# Reshaping a minibinder for small nuclear ribonucleoprotein E

The target, small nuclear ribonucleoprotein E: MAYRGQGQKVQKNLIFRYLQNRSRIQVWLYEQVNMRIEGCIIGFDEYMNLVLDDAEEIHSKTKSRKQLGRIMLKGDNITLLQSVSN

The starting binder, 91 residues long: SERLRELYSAAIEDMAERAKLRKPSDPPIDIIVLVRRGELQAAIDFWAERLRKIPGQYVVKGFDIIDRYNEHGRLIGPLIFVIRKRPGDPN

Folding the sequences together gives this model.
Amino acid sequence: MAYRGQGQKVQKNLIFRYLQNRSRIQVWLYEQVNMRIEGCIIGFDEYMNLVLDDAEEIHSKTKSRKQLGRIMLKGDNITLLQSVSN
Amino acid sequence: SERLRELYSAAIEDMAERAKLRKPSDPPIDIIVLVRRGELQAAIDFWAERLRKIPGQYVVKGFDIIDRYNEHGRLIGPLIFVIRKRPGDPN
Repeated sequence: MAYRGQGQKVQKNLIFRYLQNRSRIQVWLYEQVNMRIEGCIIGFDEYMNLVLDDAEEIHSKTKSRKQLGRIMLKGDNITLLQSVSN
Repeated sequence: SERLRELYSAAIEDMAERAKLRKPSDPPIDIIVLVRRGELQAAIDFWAERLRKIPGQYVVKGFDIIDRYNEHGRLIGPLIFVIRKRPGDPN
């Protein structure tokens, strides 16, 4: 698999598509196995800092949700992004 | 790296629970994984091994090499890759 110049440009195009569509995504944070954040992506930058709207904190075991409103997540804390298919 | 594997395992467990509720008509799930350059192959191997236990088929798509720096100038990872369920596959 080519790493530079010849490789697939998947992650930036995909995130830009989520931004254009205001897609809801789930975000897993570094060292945080007990919770995740869900929200509509409305902004991102070159450091993968994300702005999420209508954000919710989801506790993994209880599945409880806490409304967070509009938040910014620092890119160096982000480990995993996944689409919401429901 | 051990904390990362624990997080990956929690995410995979959640995916397995959600897979029980998926319909064949559901759109593919995309997973974007942010890794450090030295951990890419280990992460790919970890995900490929564990996804075999979830109904359906997943394939690791290509990736782009991006030097990722936080706002303080610290290098946090150069690589991002995508995991995607093949279109049309069953749960």

The site centres on a target strand running from Thr79 to Ser83, which pairs with the binder's first strand through backbone hydrogen bonds. The binder's first helix lies against target Trp28, Thr79 and Leu80, while other parts reach the target's N-terminal region, including Tyr3, Gln11 and Leu14.

Nothing here has been tested at the bench: the structures and all changes in binding are computed. Each step makes substitutions in the working design, the best binder so far, and is judged against it.

## Step 1: Positions 31 and 63

Tryptophan in place of Ile31 and tyrosine in place of Phe63 are predicted to diminish binding. Binder Ile31 rests on target Leu80 and Gln82, and binder Phe63 on target Tyr3. Larger side chains may crowd these spots, but the variant has no reliable pose to confirm it. The starting design stays.

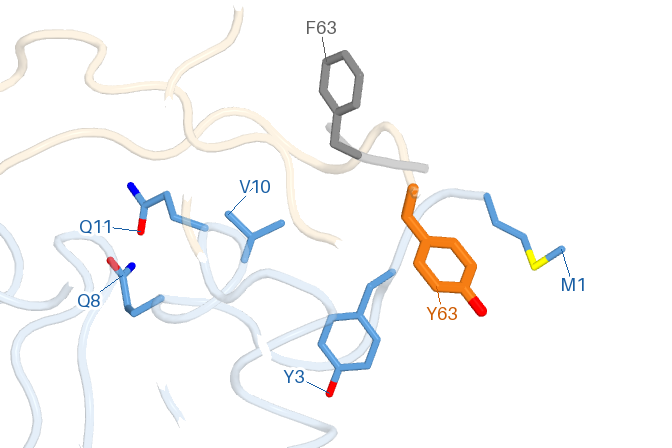
Tyrosine in place of Phe63 near target Tyr3, Gln8 and Val10, with the old side chain gray, the new one orange and target residues blue. Here and below, any dashes link polar atoms that lie close in one sampled model; some don't hold up in repeat predictions, and the text doesn't count them.

## Step 2: Positions 14 and 22

With glutamate in place of Asp14 and methionine in place of Arg22, computed binding goes up. Glutamate keeps the salt bridge to target Arg36 and, being one carbon longer, also reaches target Trp28. Loop position 22 has little contact before or after, so the glutamate is the likelier contributor, though it is not tested alone. Both substitutions carry forward.

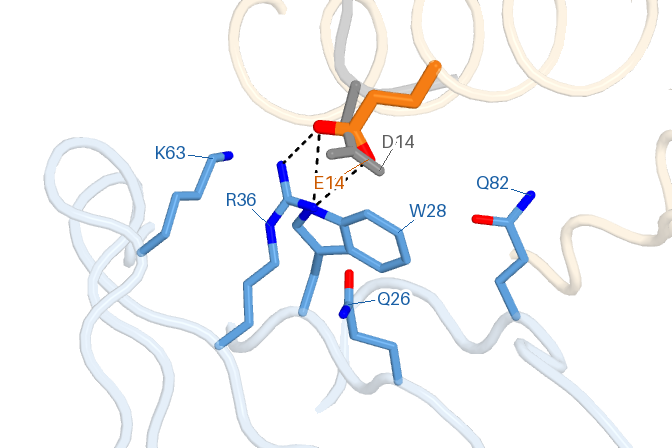
Glutamate in place of Asp14, with target Trp28 and Arg36.

## Step 3: Positions 34 and 63

Arginine in place of both Leu34 and Phe63 is expected to help. Binder Arg34 preserves the backbone bond to target Thr79 and the packing on Met48, while adding a hydrogen bond to the target's Gly75 backbone and a salt bridge with Asp76. A long stem with a charged tip plausibly suits this partly greasy, partly polar patch. Binder Arg63 finds no lasting partner. Both join the working design.

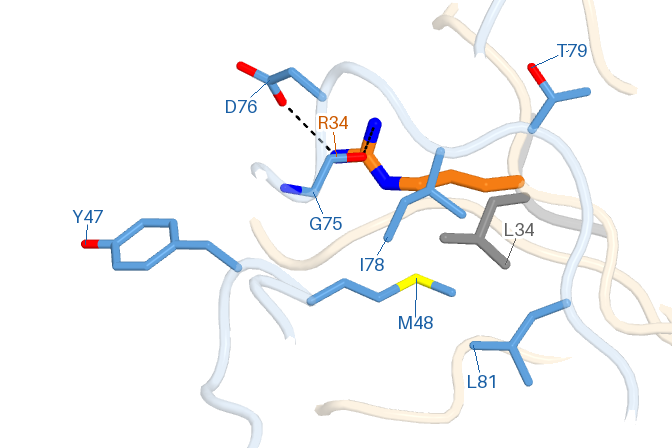
Arginine in place of Leu34, with target Met48, Gly75 and Asp76.

## Step 4: Positions 30 and 62

Glutamate in place of Asp30, with aspartate in place of Gly62, sends computed binding sharply down. Binder Asp30 lies against target Leu14, whereas binder Gly62 has no stable contact. Losing a flexible glycine could strain its loop, but the variant cannot be placed with confidence, leaving the cause open.

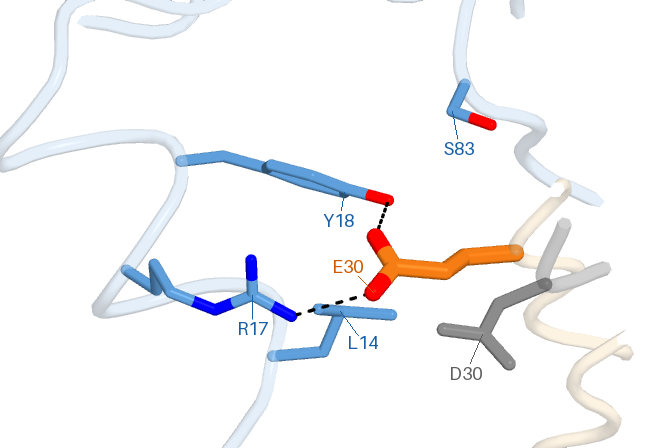
Glutamate in place of Asp30, with target Leu14, Arg17 and Tyr18.

## Step 5: Positions 29 and 68

Threonine in place of Ile29 and valine in place of Arg68 are predicted to boost binding greatly. The threonine gains a contact with target Gln82, while the valine gives up a salt bridge to target Glu46. The pose shifts: binder Asp30 now hydrogen-bonds to target Tyr18, and binder Leu7 trades target Glu31 and Val33 for Thr79 and Leu80. The gain may come from this reseating along the strand, with neither substitution separately proven. Both are kept.

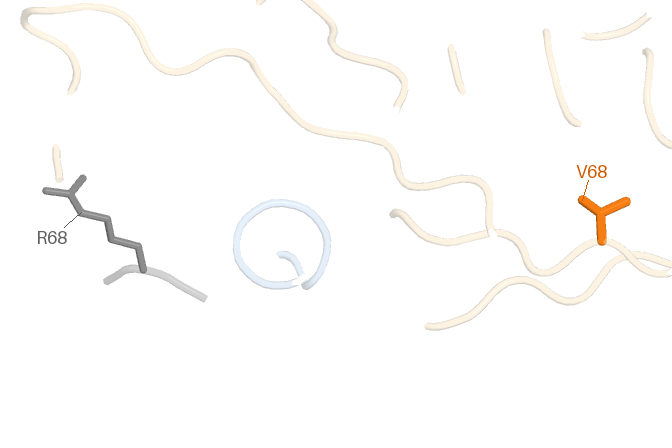
Valine in place of Arg68, with the old binder laid onto the new pose and no target residue close enough to draw.

## Step 6: Positions 30 and 36

Glutamate in place of Asp30 and proline in place of the binder's Arg36 leave computed binding about level. Glutamate retains the bonds to target Tyr18 and Ser83 and adds a salt bridge to target Arg17, while proline loses the hold on target Tyr30. These effects may cancel, and neither substitution is adopted. Glutamate's tolerance here casts suspicion on the glycine substitution in step 4, although the pose has since changed.

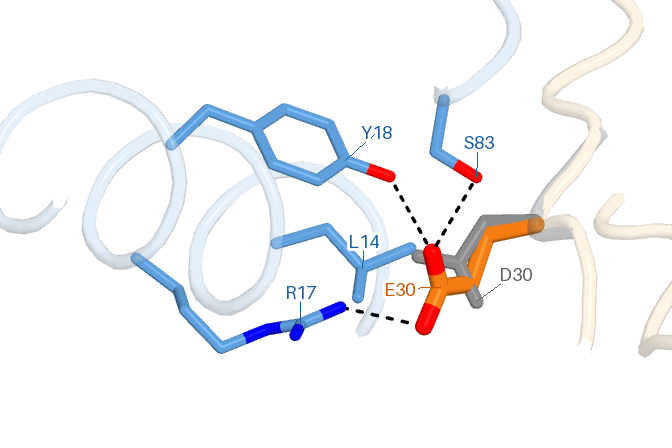
Glutamate in place of Asp30, with target Arg17, Tyr18 and Ser83.

## Step 7: Positions 8 and 80

Histidine in place of Tyr8 and phenylalanine in place of Ile80 are expected to hurt. Binder position 8 only grazes target Thr79 either way. The phenylalanine keeps target Val10 and exchanges Gly7 for Leu14, while binder Asp30 loses hydrogen bonds to target Tyr18 and Ser83. The bulky ring may be disturbing that end of the strand pairing.

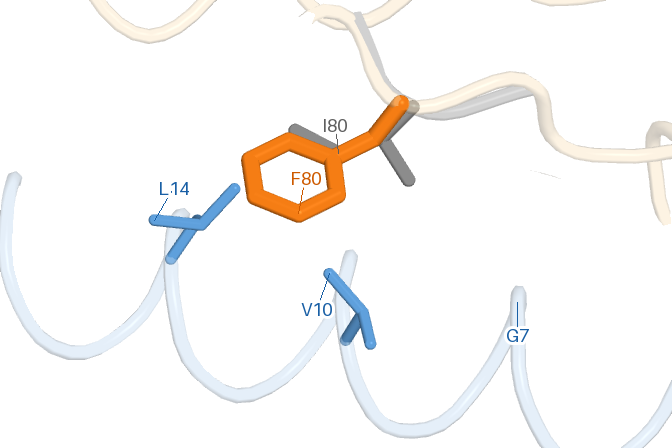
Phenylalanine in place of Ile80, with target Gly7, Val10 and Leu14.

## Step 8: Positions 64 and 65

With proline in place of Asp64 and leucine in place of Ile65, computed binding falls steeply. The aspartate hydrogen-bonds to target Tyr3 and the backbone of Gln6 and Gly7. Proline, lacking both a carboxylate and a backbone NH, keeps none of this. The pose shifts, and binder position 65 moves from target Gln6 to Ile15 and Met48, packing that apparently cannot repay the lost bonds.

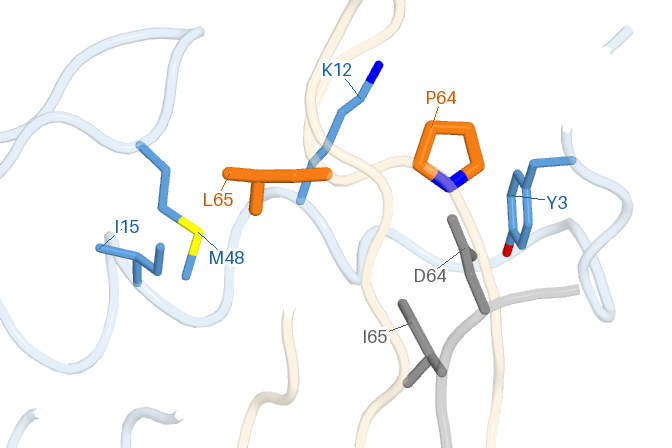
Proline in place of Asp64 and leucine in place of Ile65 near target Tyr3, Ile15 and Met48, with the old binder laid onto the new pose.

## Step 9: Positions 32 and 84

Alanine in place of Ile32 and glycine in place of Arg84 are predicted to diminish binding severely. Alanine keeps the backbone bond to target Leu81 but is too short to pack against target Gln11, Leu14 and Leu81 as isoleucine does. Glycine drops a hydrogen bond to the target's Asp76 backbone. Either loss could matter.

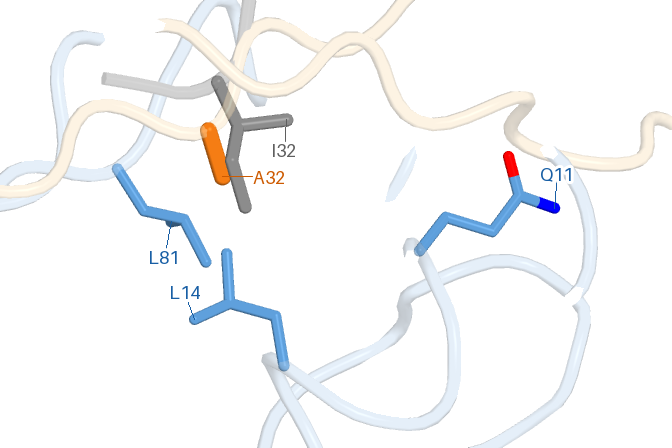
Alanine in place of Ile32, with target Gln11, Leu14 and Leu81.

## Step 10: Positions 84 and 86

Methionine in place of both Arg84 and Arg86 takes computed binding far down. The arginines hold target Asp76, the first through its backbone and the second by a salt bridge. Uncharged methionine replaces neither interaction, and the pose shifts. New packing between binder Met84 and target Met48 seems a poor exchange.

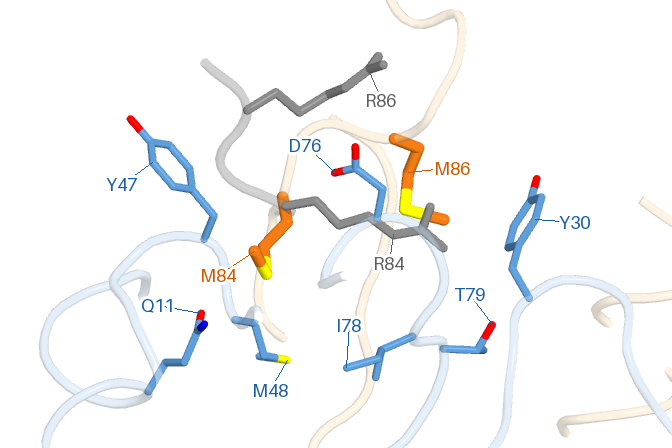
Methionine in place of Arg84 and Arg86, with target Tyr47, Met48 and Asp76.

## Step 11: Positions 32 and 63

Valine in place of Ile32 and leucine in place of Arg63 are expected to hurt badly. Binder Arg63 only brushes target Tyr3, whereas binder Ile32 nestles among target Gln11, Leu14 and Leu81. Removing even one carbon may loosen that fit, but no dependable pose emerges to show it.

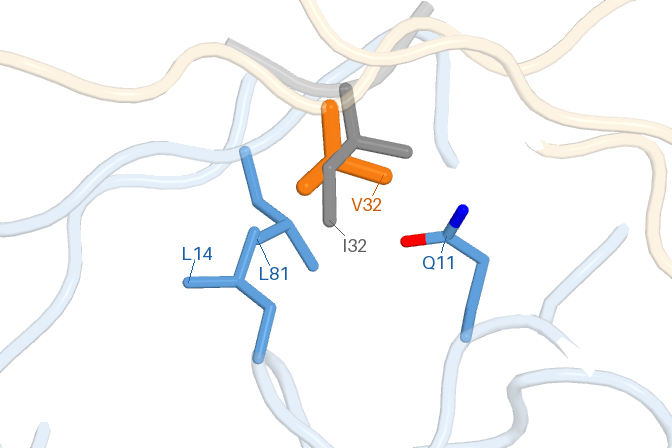
Valine in place of Ile32, with target Gln11, Leu14 and Leu81.

## Step 12: Positions 34 and 64

Leucine in place of Arg34, alongside proline in place of Asp64, brings a large drop in computed binding. Leucine still touches target Met48 and Ile78, but its side chain cannot hydrogen-bond to target Gln11, Gly75 or Ile78. Proline again forfeits the bonds to the target's N-terminal region. Two polar anchors vanish together, so their separate costs are unknown.

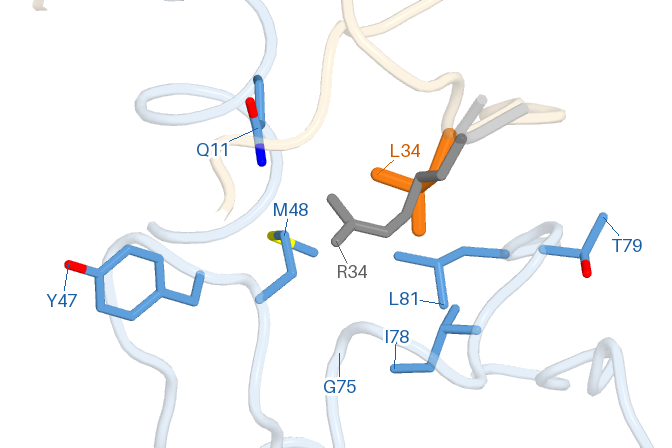
Leucine in place of Arg34, with target Gln11, Met48, Gly75 and Ile78.

## Step 13: Positions 80 and 81

With valine in place of Ile80 and aspartate in place of Phe81, computed binding plunges. Binder Ile80 sits against target Gly7 and Val10, while binder Phe81 hardly meets the target. Swapping an aromatic strand residue for a charge might unsettle the binder's own fold, though without a trustworthy pose this is conjecture.

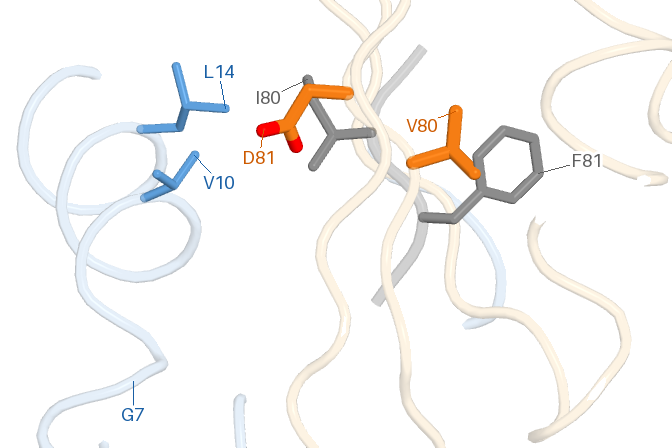
Valine in place of Ile80 and aspartate in place of Phe81, with target Gly7, Val10 and Leu14.

## Step 14: Positions 7 and 31

Arginine in place of Leu7 and glutamate in place of Ile31 are predicted to diminish binding greatly. Binder Leu7 covers target Trp28, Thr79 and Leu80, and binder Ile31 skims the same target strand. The variant's placement is uncertain, but two charges are probably ill suited to this largely hydrophobic surface.

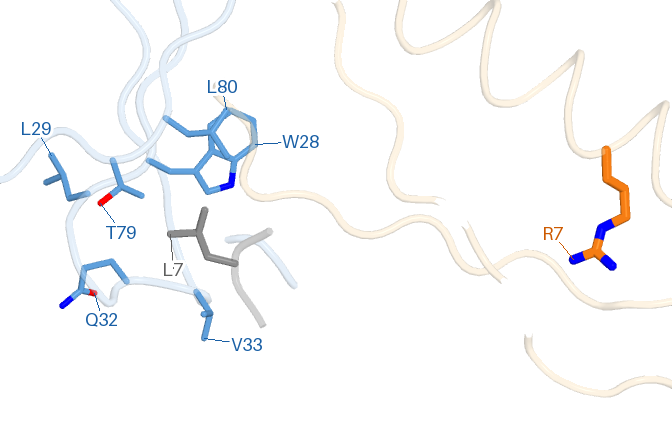
Arginine in place of Leu7 near target Trp28, Thr79 and Leu80, with the variant laid onto the earlier pose.

## Step 15: Positions 32 and 85

Tyrosine in place of Ile32 and phenylalanine in place of Lys85 drive computed binding far lower. No convincing pose results. Tyrosine may be too large for the space between target Leu14 and Leu81, and phenylalanine cannot reproduce the lysine's salt bridge with target Glu46.

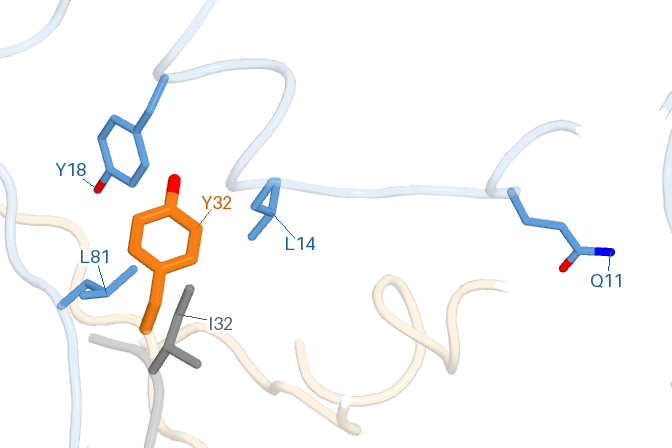
Tyrosine in place of Ile32, with target Leu14, Tyr18 and Leu81.

## Step 16: Positions 30 and 63

Threonine in place of Asp30 and phenylalanine in place of Arg63 are expected to hurt a great deal. Neutral, branched threonine may fail to sustain the aspartate's bonds with target Tyr18 and Ser83. However, the modelled complex is too uncertain to say, and the phenylalanine also undoes part of step 3.

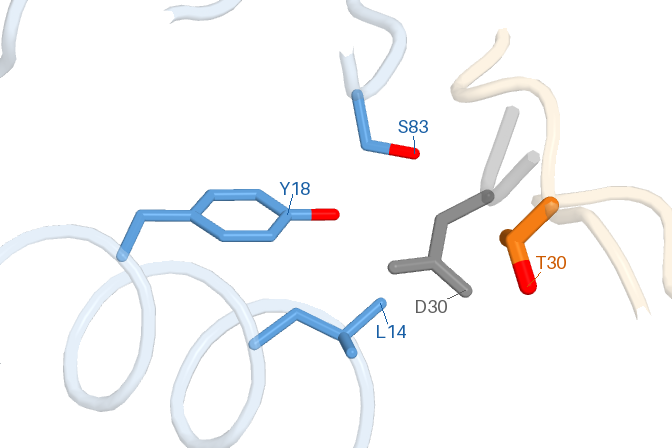
Threonine in place of Asp30 near target Leu14, Tyr18 and Ser83, with the variant laid onto the earlier pose.

## Step 17: Positions 34 and 84

With glutamate in place of Arg34 and leucine in place of Arg84, computed binding goes down heavily. The pose shifts, glutamate retains only the backbone bond to target Thr79, and leucine loses the bond to target Asp76. Removing two positive charges and adding a negative one near that aspartate is probably unfavorable.

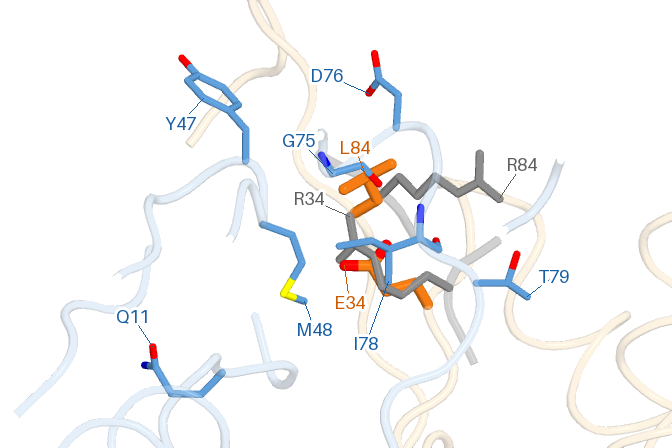
Glutamate in place of Arg34 and leucine in place of Arg84, with target Met48, Asp76 and Thr79.

## Step 18: Positions 30 and 64

Asparagine in place of Asp30 and lysine in place of Asp64 are predicted to diminish binding. Although shaped like aspartate, asparagine keeps only the packing on target Leu14, losing Tyr18 and Ser83. Lysine merely brushes target Gly7. Both sites appear to prefer a carboxylate as their hydrogen-bond partner, though the pairing obscures each one's share.

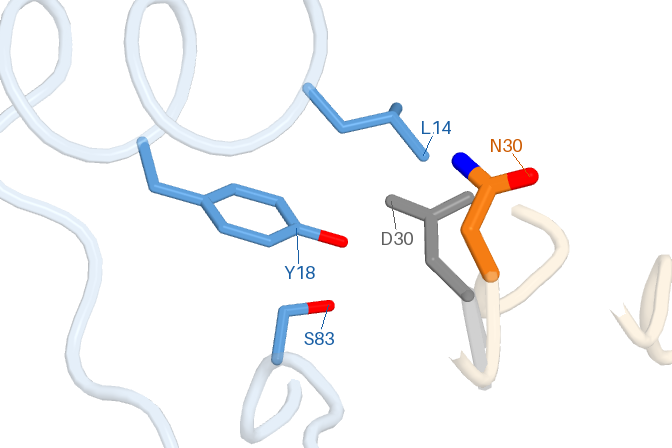
Asparagine in place of Asp30, with target Leu14, Tyr18 and Ser83.

## Step 19: Positions 14 and 34

Tyrosine in place of both Glu14 and Arg34 leaves computed binding essentially unchanged. Binder Tyr14 exchanges its salt bridge for a hydrogen bond to target Gln26 and packing on target Trp28, Arg36 and Gln82. Binder Tyr34 keeps arginine's packing and its bond to target Gln11, but not those to the target's Gly75 and Ile78. Broad rings with polar tips seem a fair trade, and the working design stands.

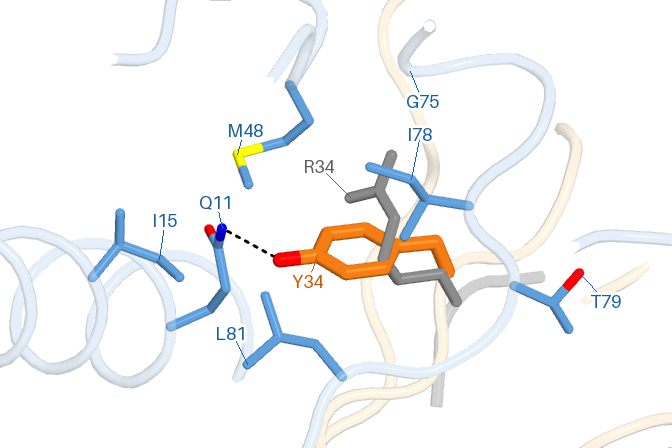
Tyrosine in place of Arg34, with target Gln11, Met48 and Ile78.

## What this target wants

The best design is the one reached in step 5: SERLRELYSAAIEEMAERAKLMKPSDPPTDIIVRVRRGELQAAIDFWAERLRKIPGQYVVKGRDIIDVYNEHGRLIGPLIFVIRKRPGDPN

It carries Glu14, Met22, Thr29, Arg34, Arg63 and Val68, and its predicted binding is far better than the starting binder's, with a confidently modelled interface.

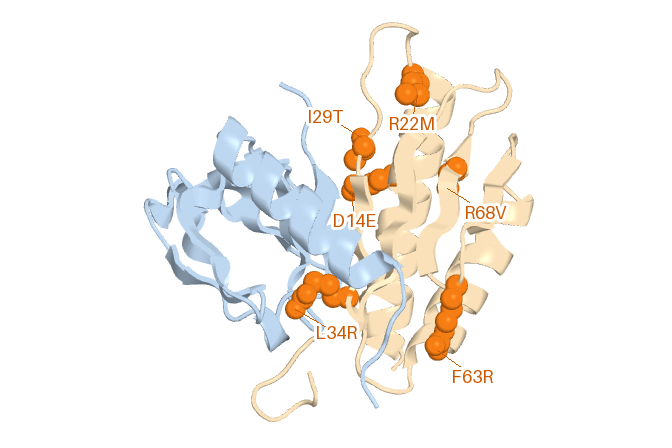
The final complex, with the target pale blue, the binder pale orange and side chains that differ from the start as orange spheres.

The predictions favor a binder strand paired with target Thr79 to Ser83. On that strand, position 30 suits an acid that bonds to target Tyr18 and Ser83. Position 32 suits isoleucine against target Leu14 and Leu81. Position 34 suits arginine, or possibly tyrosine, which can both pack on target Met48 and hydrogen-bond nearby.

Around the strand, they favor hydrophobic Leu7 on target Trp28 and Leu80, glutamate or perhaps tyrosine at position 14 beside target Arg36, and Thr29 against target Gln82. Binder Asp64 holds the target's N-terminal region, and the basic loop from binder Arg84 to Arg86 complements target Asp76 and Glu46.

Because substitutions come in pairs, each single-position lesson is an inference. Still, the predictions argue against resizing binder Ile32, neutralizing position 30, charging positions 7 and 31, placing an acid at 34 or 81, putting proline or lysine at 64, and stripping the basic loop of its charge.